# A Two-Helix Minibinder for the DUF3788 Protein of Enterococcus raffinosus

The target was a DUF3788 domain-containing protein from Enterococcus raffinosus, and the binder was a 63-residue minibinder built from two helices joined by a loop.

Target sequence: MGNKWDKMNKASVPELSTITEWVNDELWNDLLAYMDTTYKARISIDYSGCGMAPGWNVKFKKAGKSLCTLYPQEGWFVALVVIGQKEKSEMEETLWTFTEYTQNLYRQTKEGMGQRWLMFEVRNAEILEDVKRGMLLRRKVS

Starting binder sequence: NNEIYSFLSDLEDALIDFIDDNEDEIQAIIRAAKNGEDTSKLVKKMKKFLIEFLEFFFEFYFQ

Predicted starting complex, target first:
């Protein structure tokens, strides 16, 4: 793969297609399509100084509210989904139906001000399905 | 300075999420203030939540 995009280069905002080619992952493509068809989500491409996931990232919003944030990597990505106080009971009641990966992620993620900031390492389709389920709990389709 | 804009943009997004999650409490404060009611208990709770939010945001951002 000859794409030499530098995720850490703040000098210019990348095109979504540049990021997508660099990630080179069908699960990324699937999620982008899902966000468009299911939510008609607005996309923004922002640079983050976050030590956990530095560099250019892709944010999805609907009606000004965050749905998820994607942190691109070579061949995979991290998806940030927030589970807040309003959906906590439903998440916990259904947690046993998520993959073991997601169950462990949820339990290990620190809760603050009623929220868990779940950083999914999306390495397979089963984890991607869990990302979609978490978003549906957080933001219902309308 | 791009670093400052990036930080403020991330903070703004997180604050919008925080406001959304606490909308009911915020509206209760606004209604009480409009009605001349005592807001001190509600404001104290929101102040605590805001402090906790900032602690988690900075912990997340600077890791």
């Amino acid at each position: 793969m000859g794409n030499k995009w530098d995720k850490m280069n703040k000098a210019s905002v990348p095109e979504l297609s540049t990021i997508t080619e660099w990630v080179n992952d069908e699960l990324w493509n699937d999620l982008l399509a899902y966000m468009d068809t299911t939510y008609k989500a607005r996309i923004s491409i922002d640079y983050s100084g976050c030590g956990m996931a530095p560099g250019w990232n892709v944010k999805f919003k609907k009606a000004g509210k965050s749905l998820c944030t994607l942190y691109p990597q070579e061949g995979w990505f991290v998806a940030l989904v927030v589970i807040g106080q309003k959906e906590k009971s439903e998440m916990e009641e259904t947690l046993w139906t998520f993959t073991e990966y997601t169950q462990n992620l949820y339990r290990q993620t620190k809760e603050g001000m009623g929220q868990r900031w779940l950083m999914f390492e999306v390495r397979n389709a089963e984890i991607l399905e869990d990302v979609k389920r978490g978003m549906l709990l957080r933001r219902k389709v309308s | 300075n791009n670093e400052i804009y990036s930080f403020l943009s991330d903070l703004e997004d997180a604050l919008i999420d925080f406001i959304d999650d606490n909308e009911d409490e915020i509206q209760a404060i606004i209604r009480a203030a409009k009605n001349g009611e005592d807001t001190s208990k509600l404001v104290k709770k929101m102040k605590k939540f805001l402090i906790e939010f900032l602690e988690f945001f900075f912990e997340f951002y600077f890791q």

## The site on the target

The surface in question is largely β-strand, with loops along its edges. Its middle is greasy and aromatic: the target's Tyr47, Trp56, Tyr71, Leu80, Val82, Trp117 and Met119. Around this lie many basic residues, among them Lys10, Lys59, Lys61, Lys65, Lys86, Lys110 and Arg138. Asp46 and Glu111 add some negative charge, and Gln85 and Gln115 offer polar partners. On general grounds, such a surface should accept aromatic side chains in the middle and acidic ones at the rim.

None of these binders has been made or tested; the structures are models, and every effect on binding is a prediction. Each mutant was compared with the running best, which at the outset was the starting design. That design had no reliably predicted placement on the target, so its contacts could not be read.

## Position 21 and the end of helix 2

The first mutant combined E3D + D21P + F56Y + Q63G: two sites in helix 1, one in helix 2 and the last residue of the chain. Its predicted binding was about as strong as that of the running best, which stayed unchanged. No dependable contacts were available before or after. Proline usually disturbs a helix, yet no net cost appeared, and the four substitutions cannot be separated.

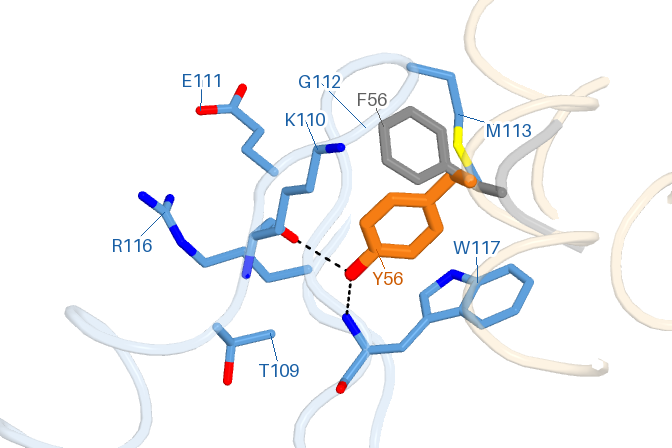
Close-up of F56Y, with the old side chain in gray, the new one in orange and target residues, including Lys110, Glu111, Met113 and Trp117, in blue. The close-ups each come from a single predicted structure, whose polar contacts are dashed; the text follows the consensus of the predictions, so the two can differ.

The next mutant carried S6K + D21L, both in helix 1. The pair left the design a weaker binder by prediction, and neither substitution was kept. The placement was again too uncertain to give contacts. S6K added positive charge facing a target rich in lysine, which may have counted against it. D21L removed an acid, but so had D21P without a net loss, so missing charge at position 21 is not a sufficient explanation.

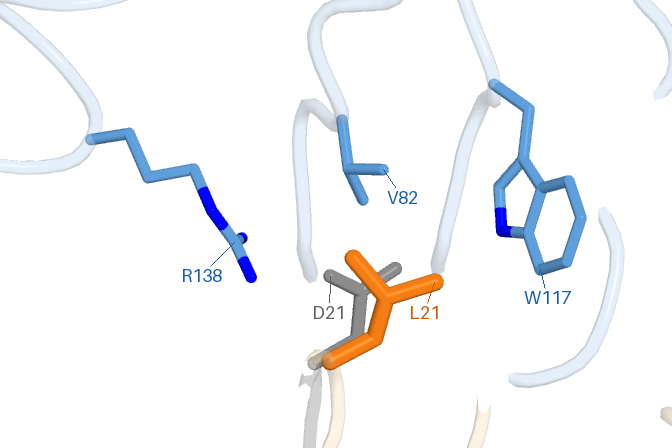
Close-up of D21L, the old binder laid onto the new pose, with the target's Val82, Trp117 and Arg138.

D21N + F53L + E59W + Q63F came next, touching helix 1, two sites in helix 2 and the chain end. In the presence of these four, predicted binding to the target appeared diminished, and the running best stood. No trustworthy contacts showed why. Two negative charges were lost, a plausible handicap beside so many lysines, but the bulkier Trp59 and Phe63 or the smaller Leu53 could equally have been responsible.

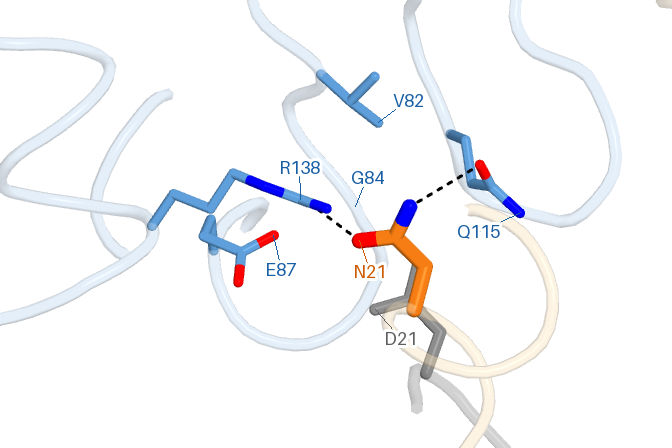
Close-up of D21N, with the target's Val82, Gly84, Glu87, Gln115 and Arg138.

Another mutant joined N2L + D10S in helix 1 to F56W + Y61L in helix 2. The modeled complex suggested that the set loosened binding relative to the running best, so all four were dropped. Contacts could not be assigned with any confidence. D10S gave up a charge and Y61L gave up both a ring and a hydroxyl; either loss might have mattered, but the mutant does not tell them apart.

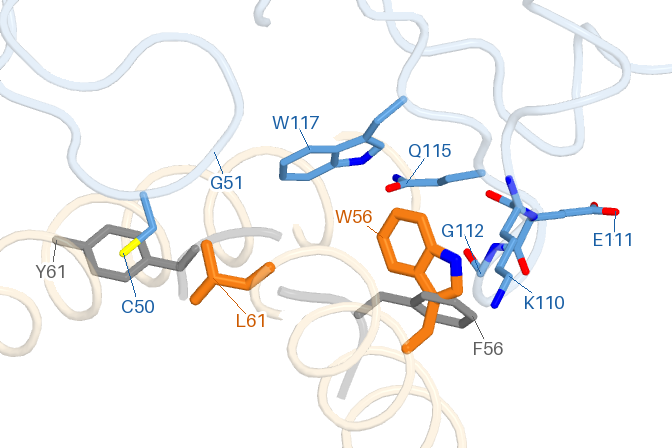
Close-up of F56W and Y61L, with target residues including Cys50, Gly51, Lys110, Glu111 and Trp117.

## The aromatic stretch of helix 2

F49L + F60Y changed two helix 2 phenylalanines. The sequence containing them was predicted to bind with essentially unchanged tightness, and it did not replace the running best. There were still no reliable contacts to compare. Both changes were mild, one keeping a greasy side chain and the other an aromatic ring, which may be why little happened.

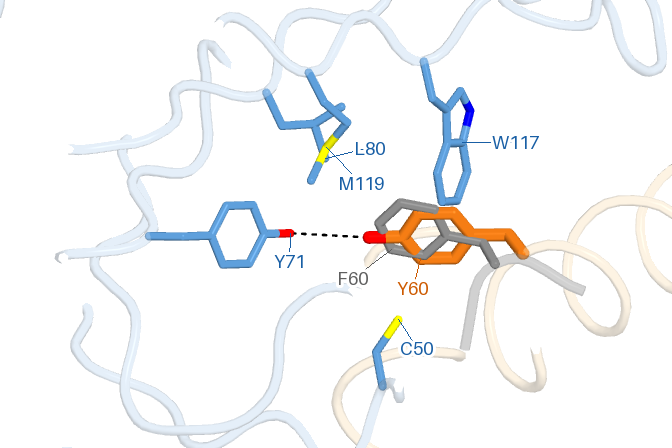
Close-up of F60Y, with the target's Cys50, Tyr71, Leu80, Trp117 and Met119.

E52Y + E59A then removed two acids from helix 2. By prediction the change seemed to do nothing of note, and both glutamates stayed in the running best. Without a dependable placement, their roles could not be described. The result suggests only that losing these two charges together carried no clear net penalty in that background.

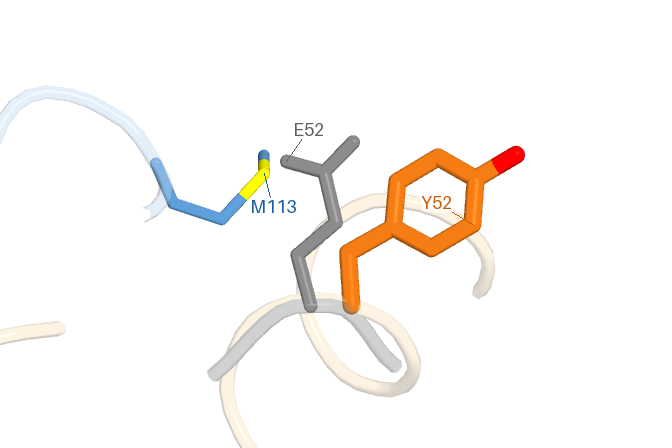
Close-up of E52Y, with the target's Met113.

F58L + F60W returned to the aromatic stretch. It was again binding to the target that was assessed, and this mutant was predicted to bind more strongly than the running best; both substitutions were carried forward. The model now gave readable contacts. Trp60 lay against the target's Cys50 and Trp117, while Leu58 had no lasting contact with the target. The broad indole of tryptophan plausibly suited this aromatic patch better than phenylalanine, although F58L came along and its share is unknown.

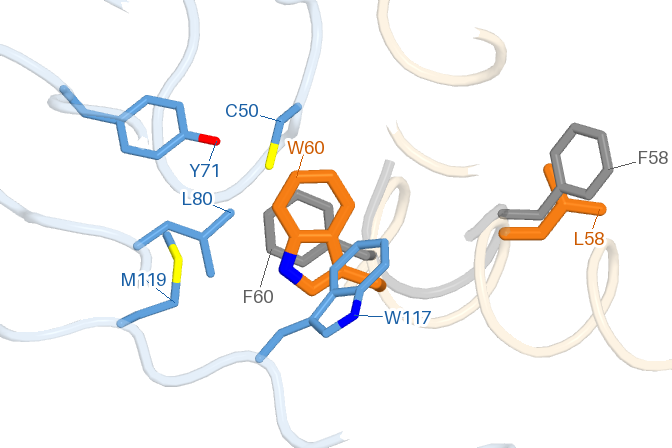
Close-up of F60W and F58L, with the target's Cys50, Tyr71, Leu80, Trp117 and Met119.

## The start of helix 1 and the chain end

D10A + A33G + F53L + Q63P was built on that new background. The combination left a weaker binder by prediction and was set aside. In the running best, the binder's Asp10 hydrogen-bonded to the target's Ser48, Phe53 rested on Met113 and Gln63 lay against Met52; Ala33 had no lasting contact. The mutant lost its reliable placement altogether. Alanine cannot replace Asp10's hydrogen bond, one likely contributor, but Phe53 and Gln63 changed at the same time.

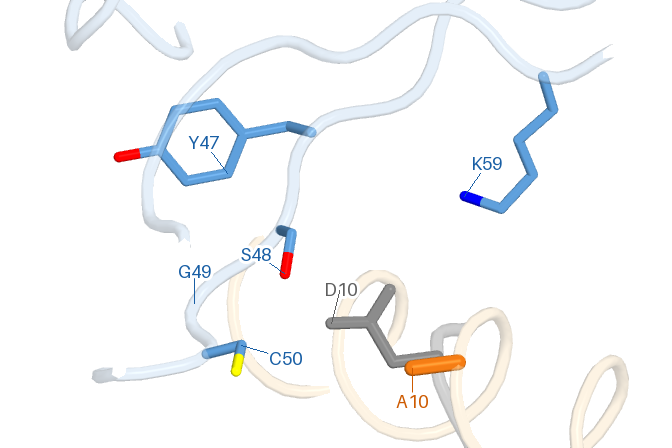
Close-up of D10A, with the target's Tyr47, Ser48, Gly49, Cys50 and Lys59.

S6G was a single substitution near the start of helix 1. In its presence, predicted binding appeared enhanced, and Gly6 entered the running best. Ser6 had only grazed the target's Tyr47 and Gly49, and Gly6 still grazed Tyr47, so little was given up directly. Nearby, the binder's Asn2 gained a hydrogen bond to the backbone of the target's Lys10 and a contact with Trp56, and Glu3 gained a contact with Lys10, while Asp13 lost one with Lys59. The smaller residue may have let the start of the helix sit better, though the contacts do not prove it.

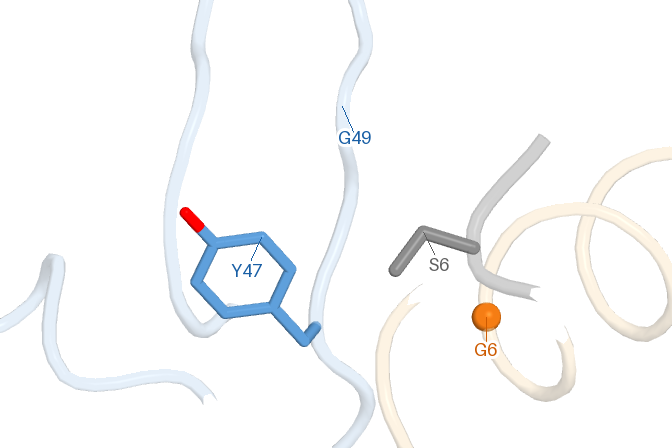
Close-up of S6G, with the target's Tyr47 and Gly49.

Q63N shortened the last side chain of the binder. The modeled complex suggested no real change in binding, and Gln63 was retained. Gln63 had brushed the target's Gly51 and Met52; Asn63 brushed only Gly51. Both side chains are polar and both contacts were slight, so a near tie is unsurprising.

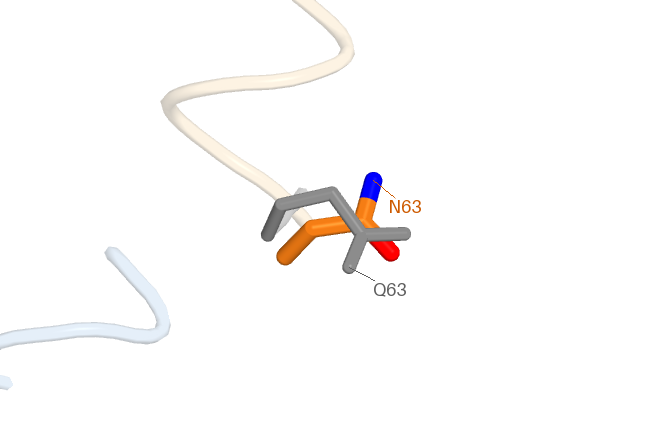
Close-up of Q63N, where no target residue is close enough to be drawn.

S9N altered a helix 1 residue with a clearer role. The sequence containing it was predicted to bind about as tightly as before, and Ser9 stayed. Ser9 had hydrogen-bonded to the target's Asp46 and Lys59, whereas Asn9 merely rested against Asp46. Elsewhere, the binder's Asp13 regained contact with Lys59, while Asn2 lost Trp56 and Asp20 lost a backbone hydrogen bond to Lys86. Gains and losses may roughly have cancelled.

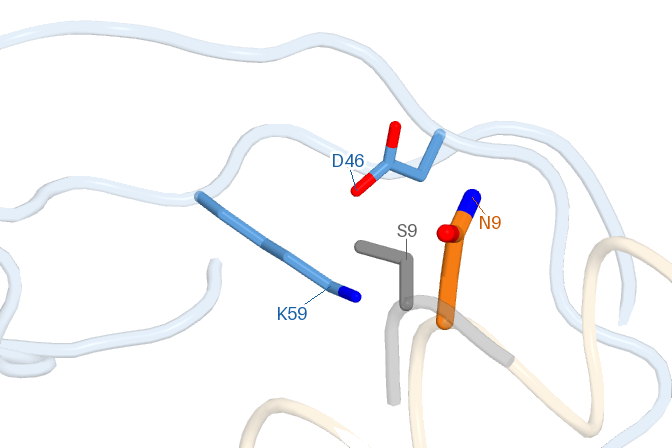
Close-up of S9N, with the target's Asp46 and Lys59.

## Helix 2 beside Met113

F49D placed an acid near the start of helix 2. By prediction the change seemed to help, and Asp49 joined the running best. Phe49 had made no lasting contact with the target; Asp49 lay against Met113. The binder's Glu59 also gained a salt bridge with the target's Lys110. Against this, Glu3 lost its contact with Lys10, Asp10 its hydrogen bond to Ser48 and Phe18 its contact with Met113. The new salt bridge is a possible reason for the gain, but the mixed contacts do not settle it.

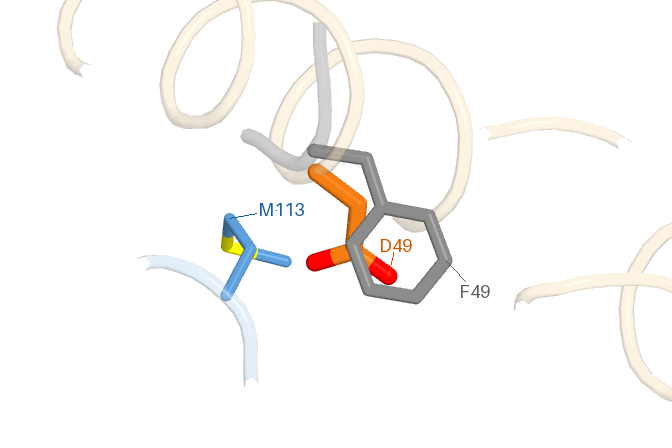
Close-up of F49D, with the target's Met113.

## Helix 1 against Gln115 and Tyr47

D21E, tested alone, lengthened an acidic side chain in helix 1. The mutant was predicted to bind less strongly than the running best, so Asp21 remained. Asp21 had hydrogen-bonded to the target's Gln115 and formed a salt bridge with Arg138. Glu21 kept the salt bridge, touched Gly84 and Gln85 and hydrogen-bonded to the backbone of Gln85, but lost the bond to Gln115. That loss may have outweighed the new contacts.

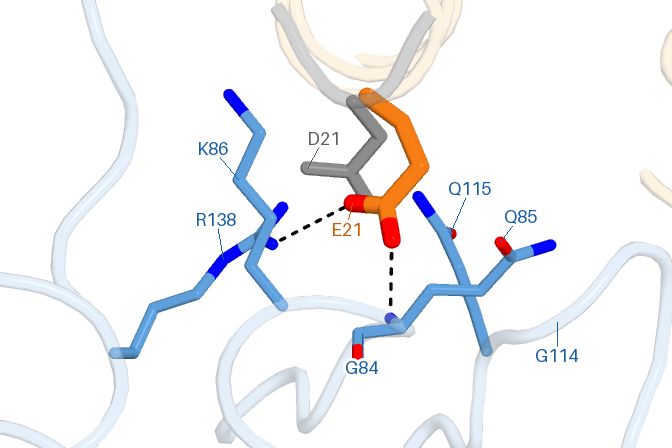
Close-up of D21E tested alone, with target residues including Gly84, Gln85, Gln115 and Arg138.

F7Y added a hydroxyl near the start of helix 1. It left a weaker binder by prediction and was not kept. Phe7 had lightly met the target's Tyr47; Tyr7 had no lasting contact. The extra polar group found no partner on the target, which may explain the drop.

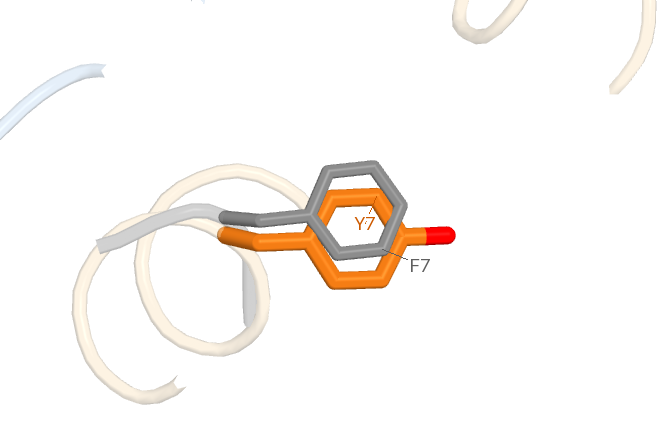
Close-up of F7Y, where no target residue is close enough to be drawn.

## Helix 2 and the Gln115 contacts

L54I + E55K changed two neighbors in helix 2. With both present, predicted binding appeared enhanced, and both were carried forward. Neither position met the target before or after. Instead, the binder's Asp10 regained its hydrogen bond to Ser48, and Phe53 gained contact with Gln115. How the two substitutions brought this about cannot be read from the contacts.

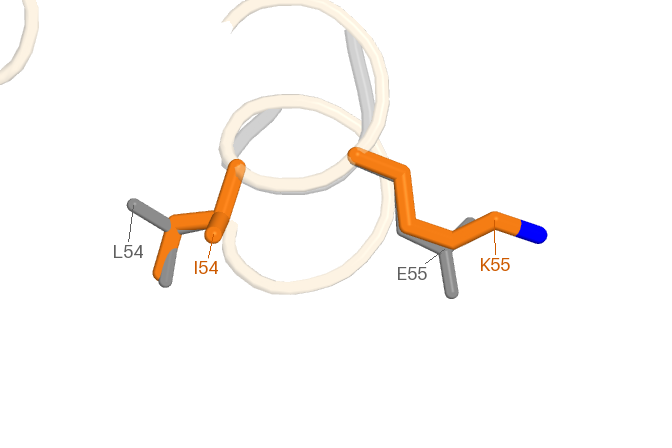
Close-up of L54I and E55K, where no target residue is close enough to be drawn.

D21E + T39A + M46L + F53Q brought Glu21 back in new company. The modeled complex suggested that this set tightened binding, and all four entered the running best. This time Glu21 hydrogen-bonded to both Gln115 and the backbone of Gln85, though the salt bridge with Arg138 was gone. Gln53 gave up Phe53's contact with Trp117, kept Met113 and hydrogen-bonded to Gln115. Positions 39 and 46 met nothing on the target. The binder's Asp20 also gained a salt bridge with Lys86. Better polar pairing around Gln115 is a reasonable inference, but the credit belongs to the group.

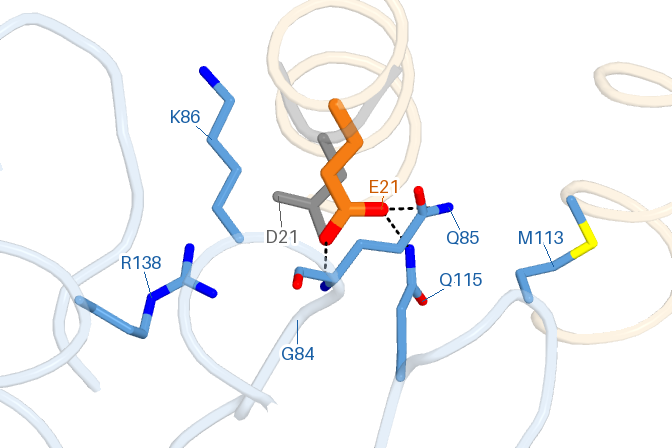
Close-up of D21E tested with three other substitutions, with target residues including Gly84, Gln85, Met113, Gln115 and Arg138.

D20E + E21L + E52N + Y61A changed four positions, three of which had substantial contacts. The sequence containing them was predicted to bind far more loosely, and none was kept. Leu21 touched Gln85 and Lys86 but lost both hydrogen bonds. Ala61 lost Tyr61's side-chain hydrogen bond to the backbone of Gly49 and its contacts with Gly49 and Cys50, keeping only a backbone bond to Gly51. Glu20 retained the salt bridges with Lys65 and Lys86, and Asn52 still met Met113. The lost polar and aromatic contacts at 21 and 61 probably mattered, in unknown proportion.

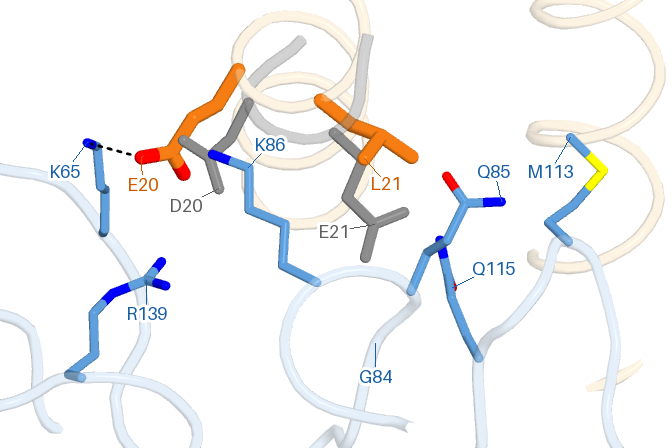
Close-up of E21L and D20E, with target residues including Lys65, Gln85, Lys86 and Gln115.

The overall best was therefore the D21E + T39A + M46L + F53Q mutant, which also carried S6G, F49D, L54I, E55K, F58L and F60W. It was predicted to bind far better than the starting design, with a confidently modeled interface.

Final binder sequence: NNEIYGFLSDLEDALIDFIDENEDEIQAIIRAAKNGEDASKLVKKLKKDLIEQIKFFLEWYFQ

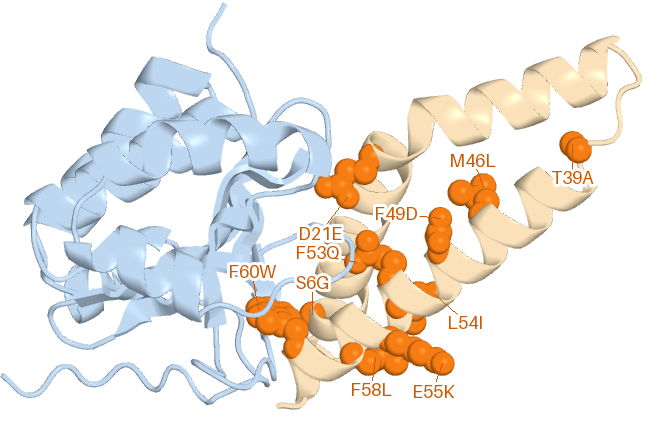
The whole final complex, with the target in pale blue, the binder in pale orange and the side chains that differ from the start as orange spheres.

## What this target wants from a binder

The predictions favor an aromatic center on helix 2. Trp60 met the target's Cys50, Leu80 and Trp117, with Phe56 and Phe57 also against Trp117. Tryptophan at 60 looks preferable to phenylalanine, subject to the accompanying F58L. Tyr61 is best kept: leucine and alanine there both appeared in weaker mutants, though never alone.

Helix 1 should present acids to the basic rim. In the final model, Asp10, Asp13, Asp17, Asp20 and Glu23 formed salt bridges with target lysines or Arg138. Most of these were never tested singly, so their importance rests on contacts. Asp10 has some further support, since serine and alanine there both accompanied losses.

Position 21 favors an acid that reaches Gln115, but the choice depends on context: glutamate was worse alone and better alongside F53Q and two other changes. Leucine at 21 is best avoided, having twice appeared in weaker mutants. At 53, glutamine can pair with Gln115, whereas leucine twice accompanied losses.

Near the start of helix 1, glycine at 6 and phenylalanine at 7 are favored over serine and tyrosine, each on the evidence of a single substitution. Aspartate at 49 is likewise favored over phenylalanine. Position 9 tolerated asparagine and position 63 tolerated asparagine too, so neither looks like the first place to seek improvement.